Side-chain preferences of a helical minibinder against HigA

A tyrosine stood out on one helix of the target site, the only aromatic residue in a largely polar patch. The target was the addiction module antidote protein HigA from the Terrabacteria group, and the sequence used may represent one domain of it.

Target sequence: MDKFIPTPTISEILKEEFMEPLGLSAYRLAKDIHVPVSRIQEILNGTRAISADTSLRLAKYFNVSEGYFLRLQMDVDLRTAKHSAGMEEVLSSIDHCNALEPVDCQ

Starting minibinder, 64 residues: MSPEEIKAETERIDAIRDPKLAEGDRAFEAAEKAGASEKELEEGSDRMFRAIVREADRQIAALQ

Predicted starting complex, target first:
Amino acid sequence: MDKFIPTPTISEILKEEFMEPLGLSAYRLAKDIHVPVSRIQEILNGTRAISADTSLRLAKYFNVSEGYFLRLQMDVDLRTAKHSAGMEEVLSSIDHCNALEPVDCQ
Amino acid sequence: MSPEEIKAETERIDAIRDPKLAEGDRAFEAAEKAGASEKELEEGSDRMFRAIVREADRQIAALQ
């Protein structure tokens, strides 16, 4: 079963891919992007999602595209949902909406 | 405990935690203005955060 293959959380990515290589603490990051320290601590703990506001601040600070962290969060969430128990069967039971079929070959 | 009671109690615990975190942020801002070193602020804020969240998490886990 694939349910034990860990999907890295956004907090793990932020900590391991950005903060640790640069020697940044949660305190230093929060001060540098002008947010309360608890906001960064909650994101790293996994109890707060990254908002668009926070994504913009992080993206500017780390010199990446504006939506970089939101897209990472979305990708992790989708991957986690796709591998959740029973999701493959649920999706197989859903048919395409008939209203999406083109009629331009009539 | 019913799923509804667990949800309500979790929301109550979270509602108490958030003001404590905000109060902590204000306390460390004041300590910074009072001349606390960056190392003291970093270590102190991390300790307070872990204590507040650990207690809340312990309370939520006990509901299940």

All structures and outcomes described here were computed, with no measured affinity behind them.

The tyrosine, Y27, lay with S25, R28 and K31 at one end of the site, which continued through P36, V37 and S38 to Q41, E42, N45 and T47. The binder faced these residues with two helices. Each variant was made from the best design so far, called the current lead, and compared with it.

The first variant combined D25N and E32D in the binder's first helix. D25 had hydrogen-bonded to the backbone and side chain of target S38, while E32 had formed a hydrogen bond to target Y27 and a salt bridge to K31. The calculation disfavored the pair and gave no reliable bound arrangement. Either the lost charge at position 25 or the shorter reach at position 32 could have been responsible.

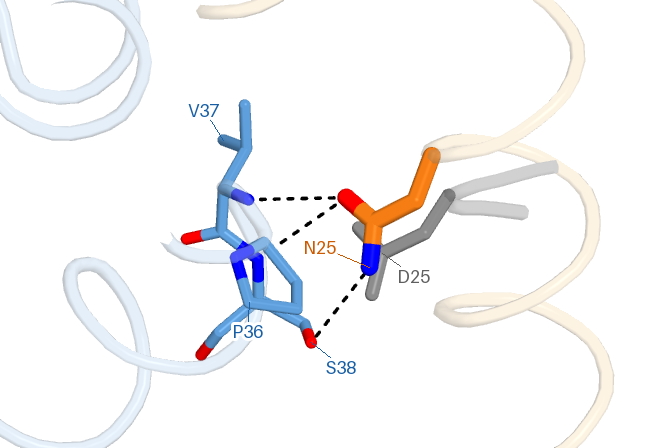
The D25N swap beside target P36, V37 and S38, with the old side chain in gray, the new one in orange and target residues in blue. These views use one predicted model apiece and draw its polar contacts as dashes; the text goes by what most predictions agree on, which may be fewer bonds.

In the binder's second helix, F49S replaced a ring that had rested against target Q41, E42 and N45. This swap was disfavored, and the binder's placement became uncertain. Serine was probably too small to cover the same surface.

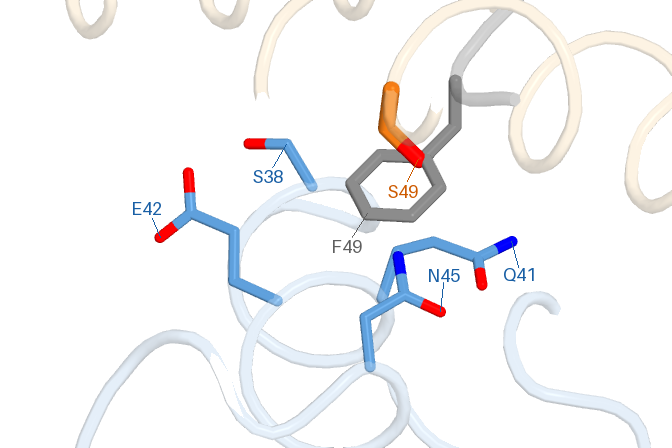
The F49S swap with target S38, Q41, E42 and N45.

One turn away, S45I changed a binder serine whose backbone had hydrogen-bonded to target Q41. The calculation favored the starting design over this variant, for which no dependable complex emerged. A backbone bond does not itself require serine, so the bulk of isoleucine may have obstructed a close approach.

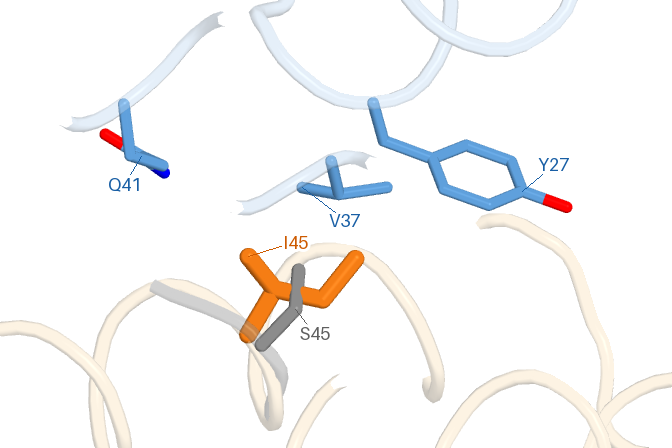
The S45I swap with target Y27, V37 and Q41.

F28V altered a residue of the binder's first helix that had made no consistent contact with the target. The variant was strongly favored and became the current lead. V28 packed against target Y27, and the surrounding interface shifted: binder R17 gained a salt bridge to target E42, binder L21 reached target S38, and binder D25 added a hydrogen bond to the backbone of target V37. Binder S45 lost its bond to target Q41, and binder F49 left target E42 and N45. The smaller hydrophobic side chain may have let the helix settle more snugly beside the tyrosine.

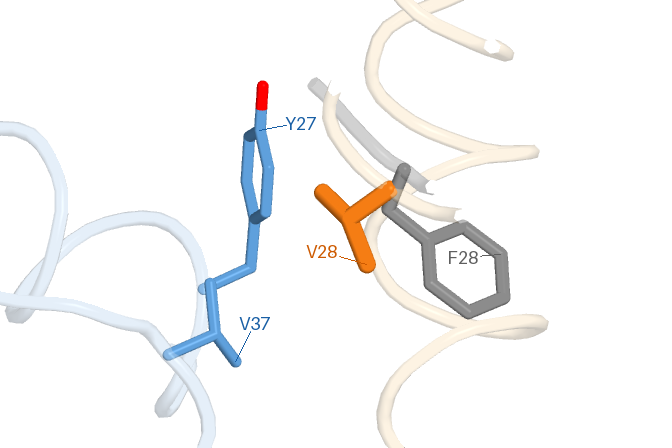
The F28V swap with target Y27 and V37.

In this lead, D57 of the binder's second helix hydrogen-bonded to target N45, and the next swap was D57L. The calculation disfavored it by a wide margin. L57 packed against target T47, as did binder V53, but this packing apparently could not make up for the loss of a polar partner for the asparagine.

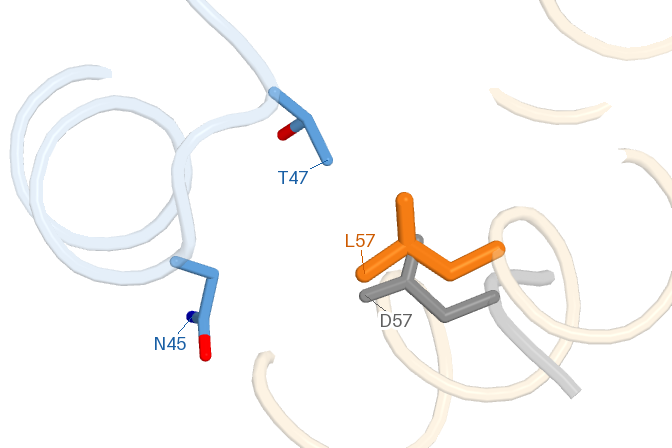
The D57L swap with target N45 and T47.

D57R replaced the same partner of target N45 with a long, positively charged side chain. It too was strongly disfavored. The arginine only grazed N45, and binder E42 lost a hydrogen bond to target S25 at the far end of the site. Polarity alone therefore seemed insufficient, perhaps because arginine donates hydrogen bonds where the compact aspartate accepts them.

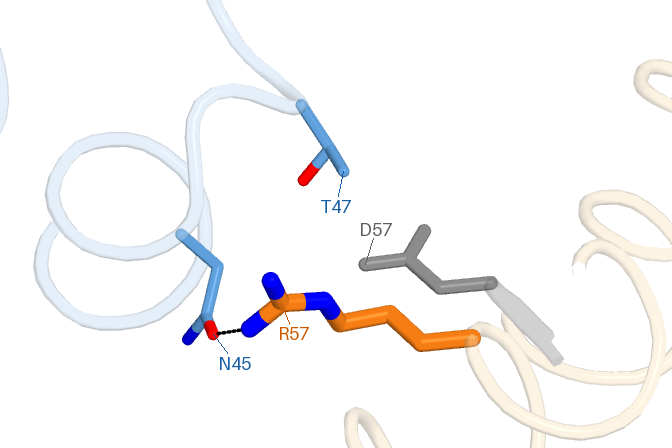
The D57R swap with target N45 and T47.

D25Y exchanged the binder aspartate that bonded to the backbone of target V37 and S38 and to the S38 side chain. The result was heavily disfavored, with no trustworthy placement of the binder. A small carboxylate suits the exposed backbone amides at the start of a helix, and tyrosine probably could not reproduce that capping geometry.

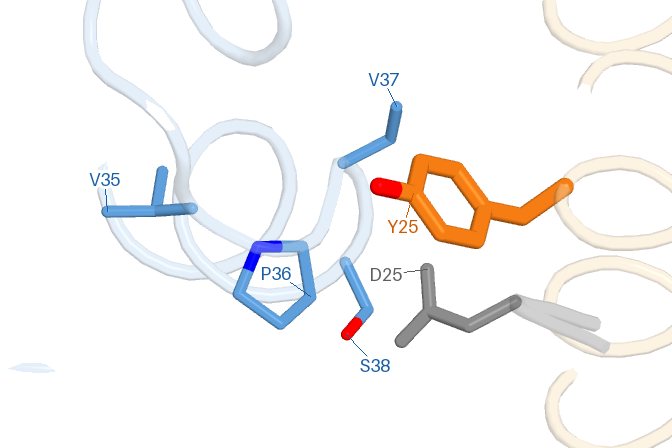
The D25Y swap with target V35, P36, V37 and S38.

D46S shortened a residue of the binder's second helix that had hydrogen-bonded to target Q41. The calculation disfavored the change. Serine kept only a marginal contact with Q41, and the links from binder R17 to target E42 and from binder D57 to target N45 disappeared. Binder E42 traded its bond to target S25 for one to the Y27 backbone. These scattered changes suggested that D46 helped to hold the helix in position.

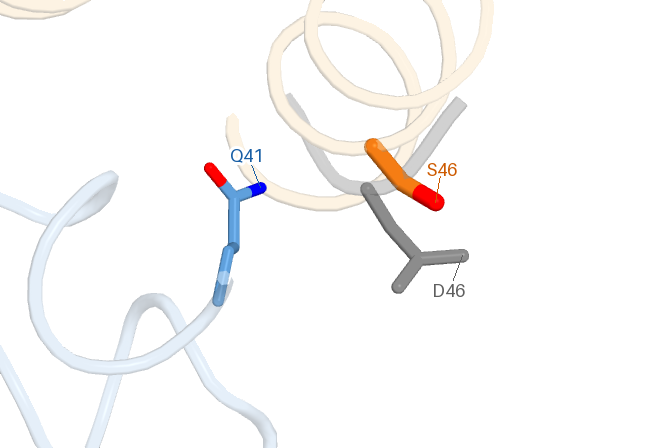
The D46S swap with target Q41.

L41A and D57T were made together, changing a binder leucine that lay against target Y27 and the aspartate bonded to target N45. The combination was strongly disfavored and yielded no credible complex. It may have weakened both ends of the interface, although the share of each swap could not be determined.

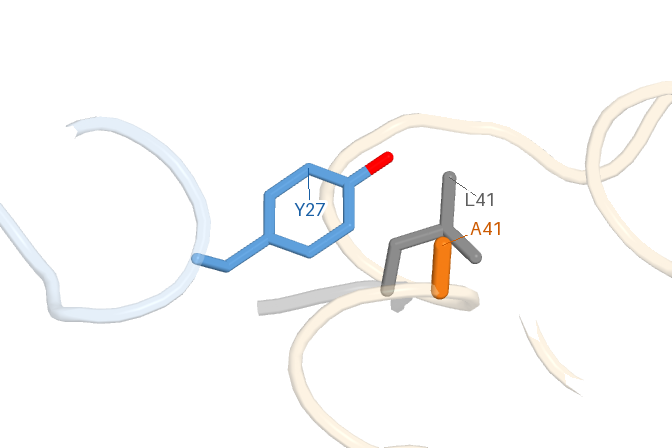
The L41A swap with target Y27.

F49N put a small amide in place of the binder ring, which in the current lead covered target V37, S38 and Q41. By a large margin, the calculation favored keeping phenylalanine. The variant could not be placed with confidence, and as with serine, the likely cause was the loss of a broad nonpolar surface.

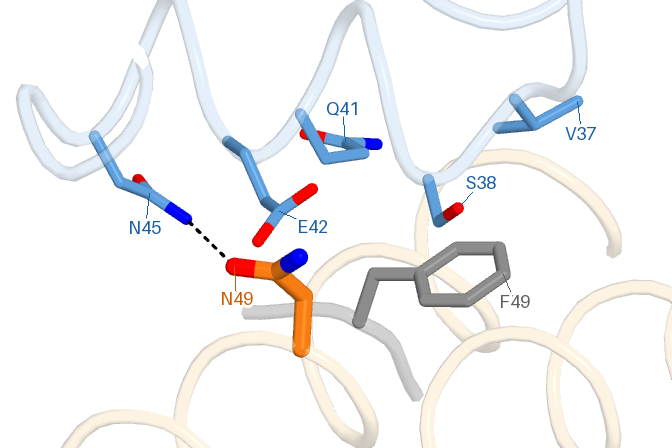
The F49N swap with target V37, S38, Q41, E42 and N45.

F49I offered those same target residues, V37, S38 and Q41, a branched hydrocarbon instead. This was also strongly disfavored. I49 still touched S38 and Q41 but no longer reached V37, while binder E32 lost its packing against target Y27 and binder D57 its bond to target N45. The position appeared to need the size or flat shape of the ring as well as its hydrophobicity.

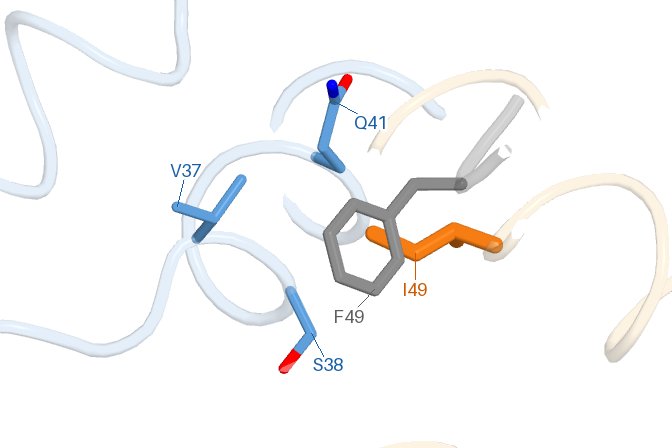
The F49I swap with target V37, S38 and Q41.

E32M changed the binder glutamate that lay against target Y27, hydrogen-bonded to it and paired with K31. The calculation heavily disfavored methionine, and the binding geometry was left unresolved. Because methionine has a similar length, the missing carboxylate was the most plausible explanation.

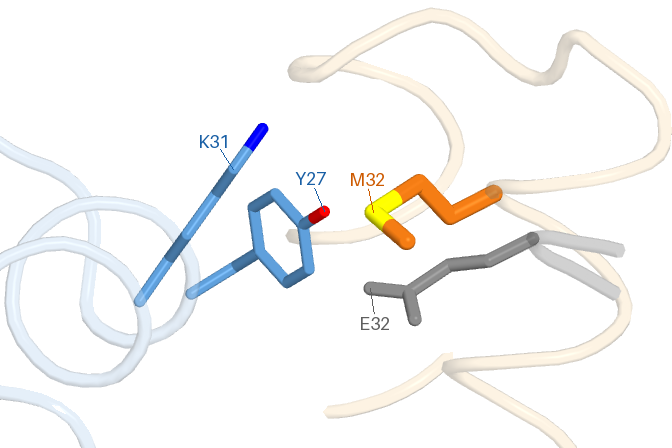
The E32M swap with target Y27 and K31.

D14K reversed a charge in the binder's first helix, at a position without any persistent target contact. The swap was favored and was carried forward with F28V. K14 made no lasting contact either, so the interface contacts did not explain the gain.

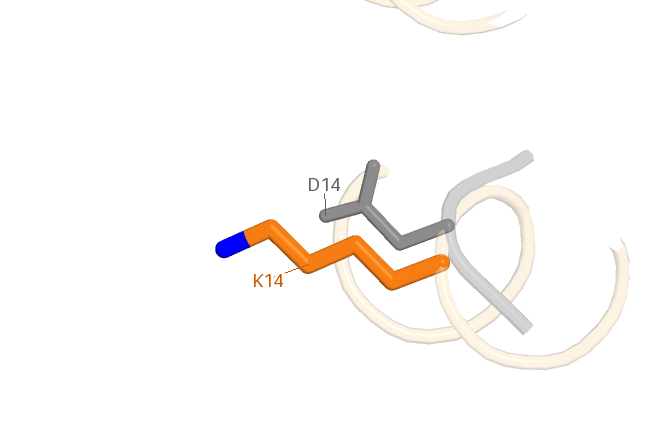
The D14K swap, with no target residue near enough to be drawn.

In the binder's second helix, E38L replaced a glutamate that packed against target Y27 and formed a salt bridge with R28. The calculation was essentially indifferent, and the current lead kept its glutamate. Leucine preserved the tyrosine contact without the salt bridge, suggesting that the charge pair added little or that nonpolar packing offset its loss.

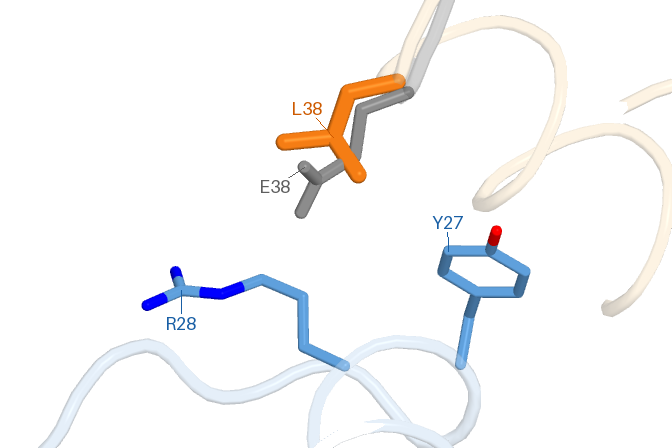
The E38L swap with target Y27 and R28.

The next variant joined L41F with D46L, at binder positions that had respectively packed against target Y27 and hydrogen-bonded to target Q41. It was strongly disfavored, and no reliable interface could be modelled. Crowding beside the tyrosine and loss of the glutamine's polar partner were both possible causes.

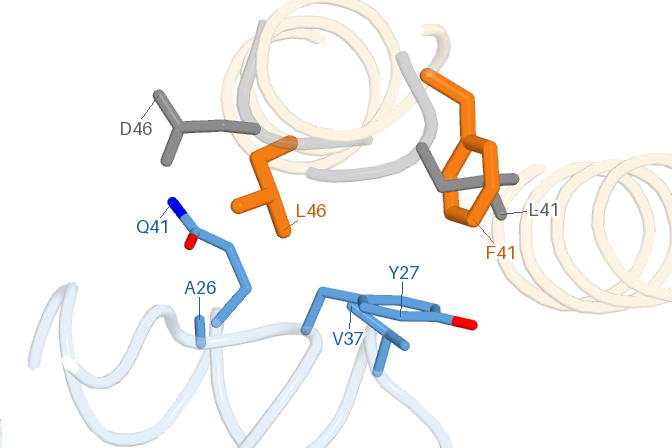
The D46L and L41F swaps with target A26, Y27, V37 and Q41.

D25R and E32R together reversed two binder charges. D25 had packed against target P36 and S38 and bonded to V37 and S38, while E32 had engaged target Y27 and K31. The calculation strongly disfavored the variant and found no convincing way to seat it. Arginine would be expected to suit neither the backbone amides nor the nearby lysine, but the two effects were not separated.

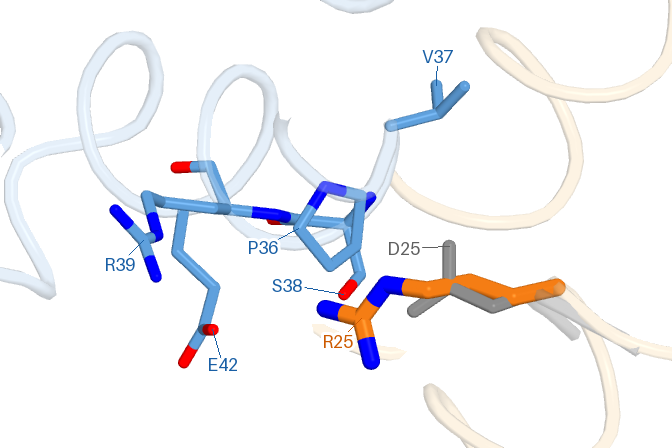
The D25R swap, with the variant laid onto the earlier design's pose, beside target P36, V37, S38, R39 and E42.

L21H changed a leucine of the binder's first helix that rested against target S38 and E42. Histidine was disfavored. It nevertheless kept both contacts and added a hydrogen bond to target E42, and binder D18 no longer lay close to that like-charged residue. The contacts thus offered no clear reason for the outcome.

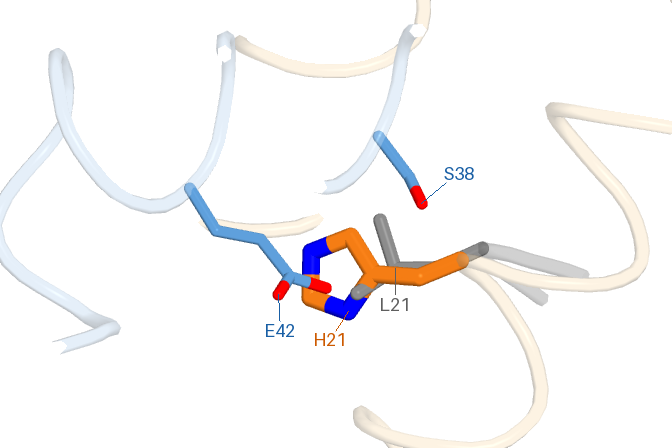
The L21H swap with target S38 and E42.

D57Y replaced the binder aspartate that, in the model of the current lead, only brushed target N45 and T47. The calculation disfavored this swap. Tyrosine packed against T47, as leucine had, which again suggested that added bulk there was a poor substitute for a short acidic group near N45.

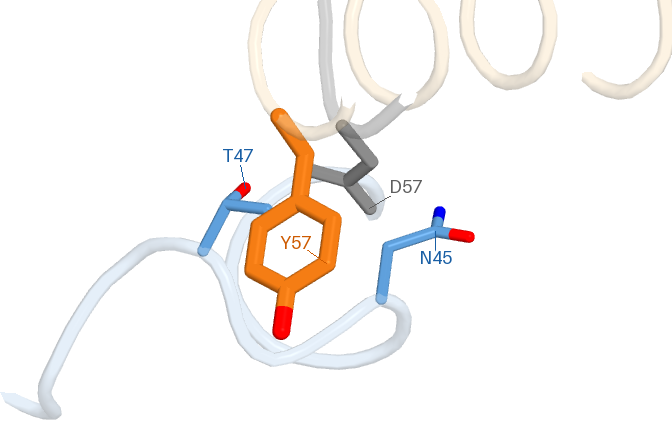
The D57Y swap with target N45 and T47.

R50Q and V53L were introduced together in the binder's second helix, where R50 had lacked a stable target contact and V53 had packed against target N45. The pair was favored by the calculation and became the current lead. Q50 lightly touched target Q41, L53 spread across target Q41, E42 and N45, and binder L21 lost its contact with target S38. The longer leucine may have filled the interface better, but neither swap was tested alone.

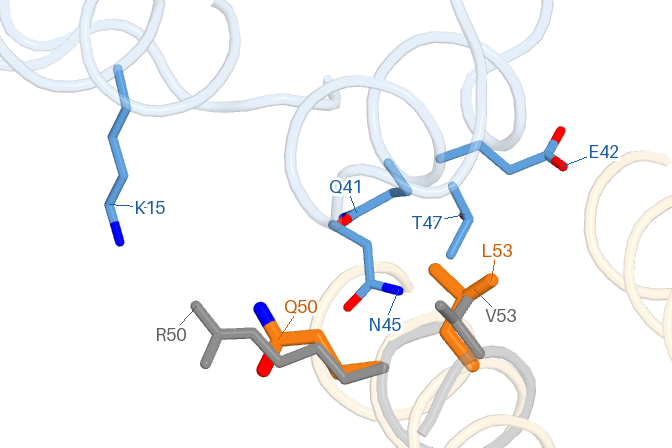
The V53L and R50Q swaps with target K15, Q41, E42, N45 and T47.

This design, carrying D14K, F28V, R50Q and V53L, was the best overall. It was strongly favored over the start, and its interface was predicted with confidence.

Final sequence: MSPEEIKAETERIKAIRDPKLAEGDRAVEAAEKAGASEKELEEGSDRMFQAILREADRQIAALQ

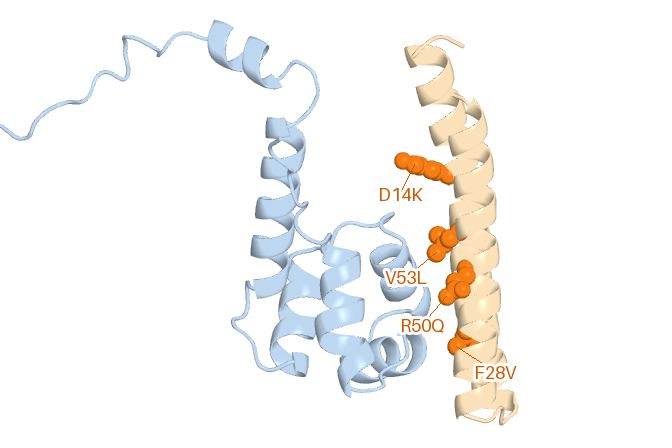
The whole final complex, with the target in pale blue, the binder in pale orange and side chains that differ from the start as orange spheres.

Taken together, the predictions favored a binder that combined closely fitted hydrophobic side chains with well-placed carboxylates. Around target Y27, they favored a small hydrophobic valine at binder position 28 and a glutamate at 32 that also reached target K31. Binder L41 packed there too, although it was changed only in paired swaps, and position 38 accepted either glutamate or leucine. In the middle of the site, the preferred binder had an aspartate at 25 against the backbone of target V37 and S38, and a phenylalanine at 49 over target V37, S38 and Q41. Further along, it placed aspartates at 46 and 57 opposite target Q41 and N45, and a leucine at 21 against target E42. Binder L53 was favored in combination with Q50, as was K14 away from the interface.

The calculation argued against removing the binder's carboxylates at 25, 32, 46 or 57, shrinking the aromatic residue at 49, or placing phenylalanine at 28, isoleucine at 45 or histidine at 21. Extra packing on target T47 was not favored when it came at the cost of the aspartate facing N45.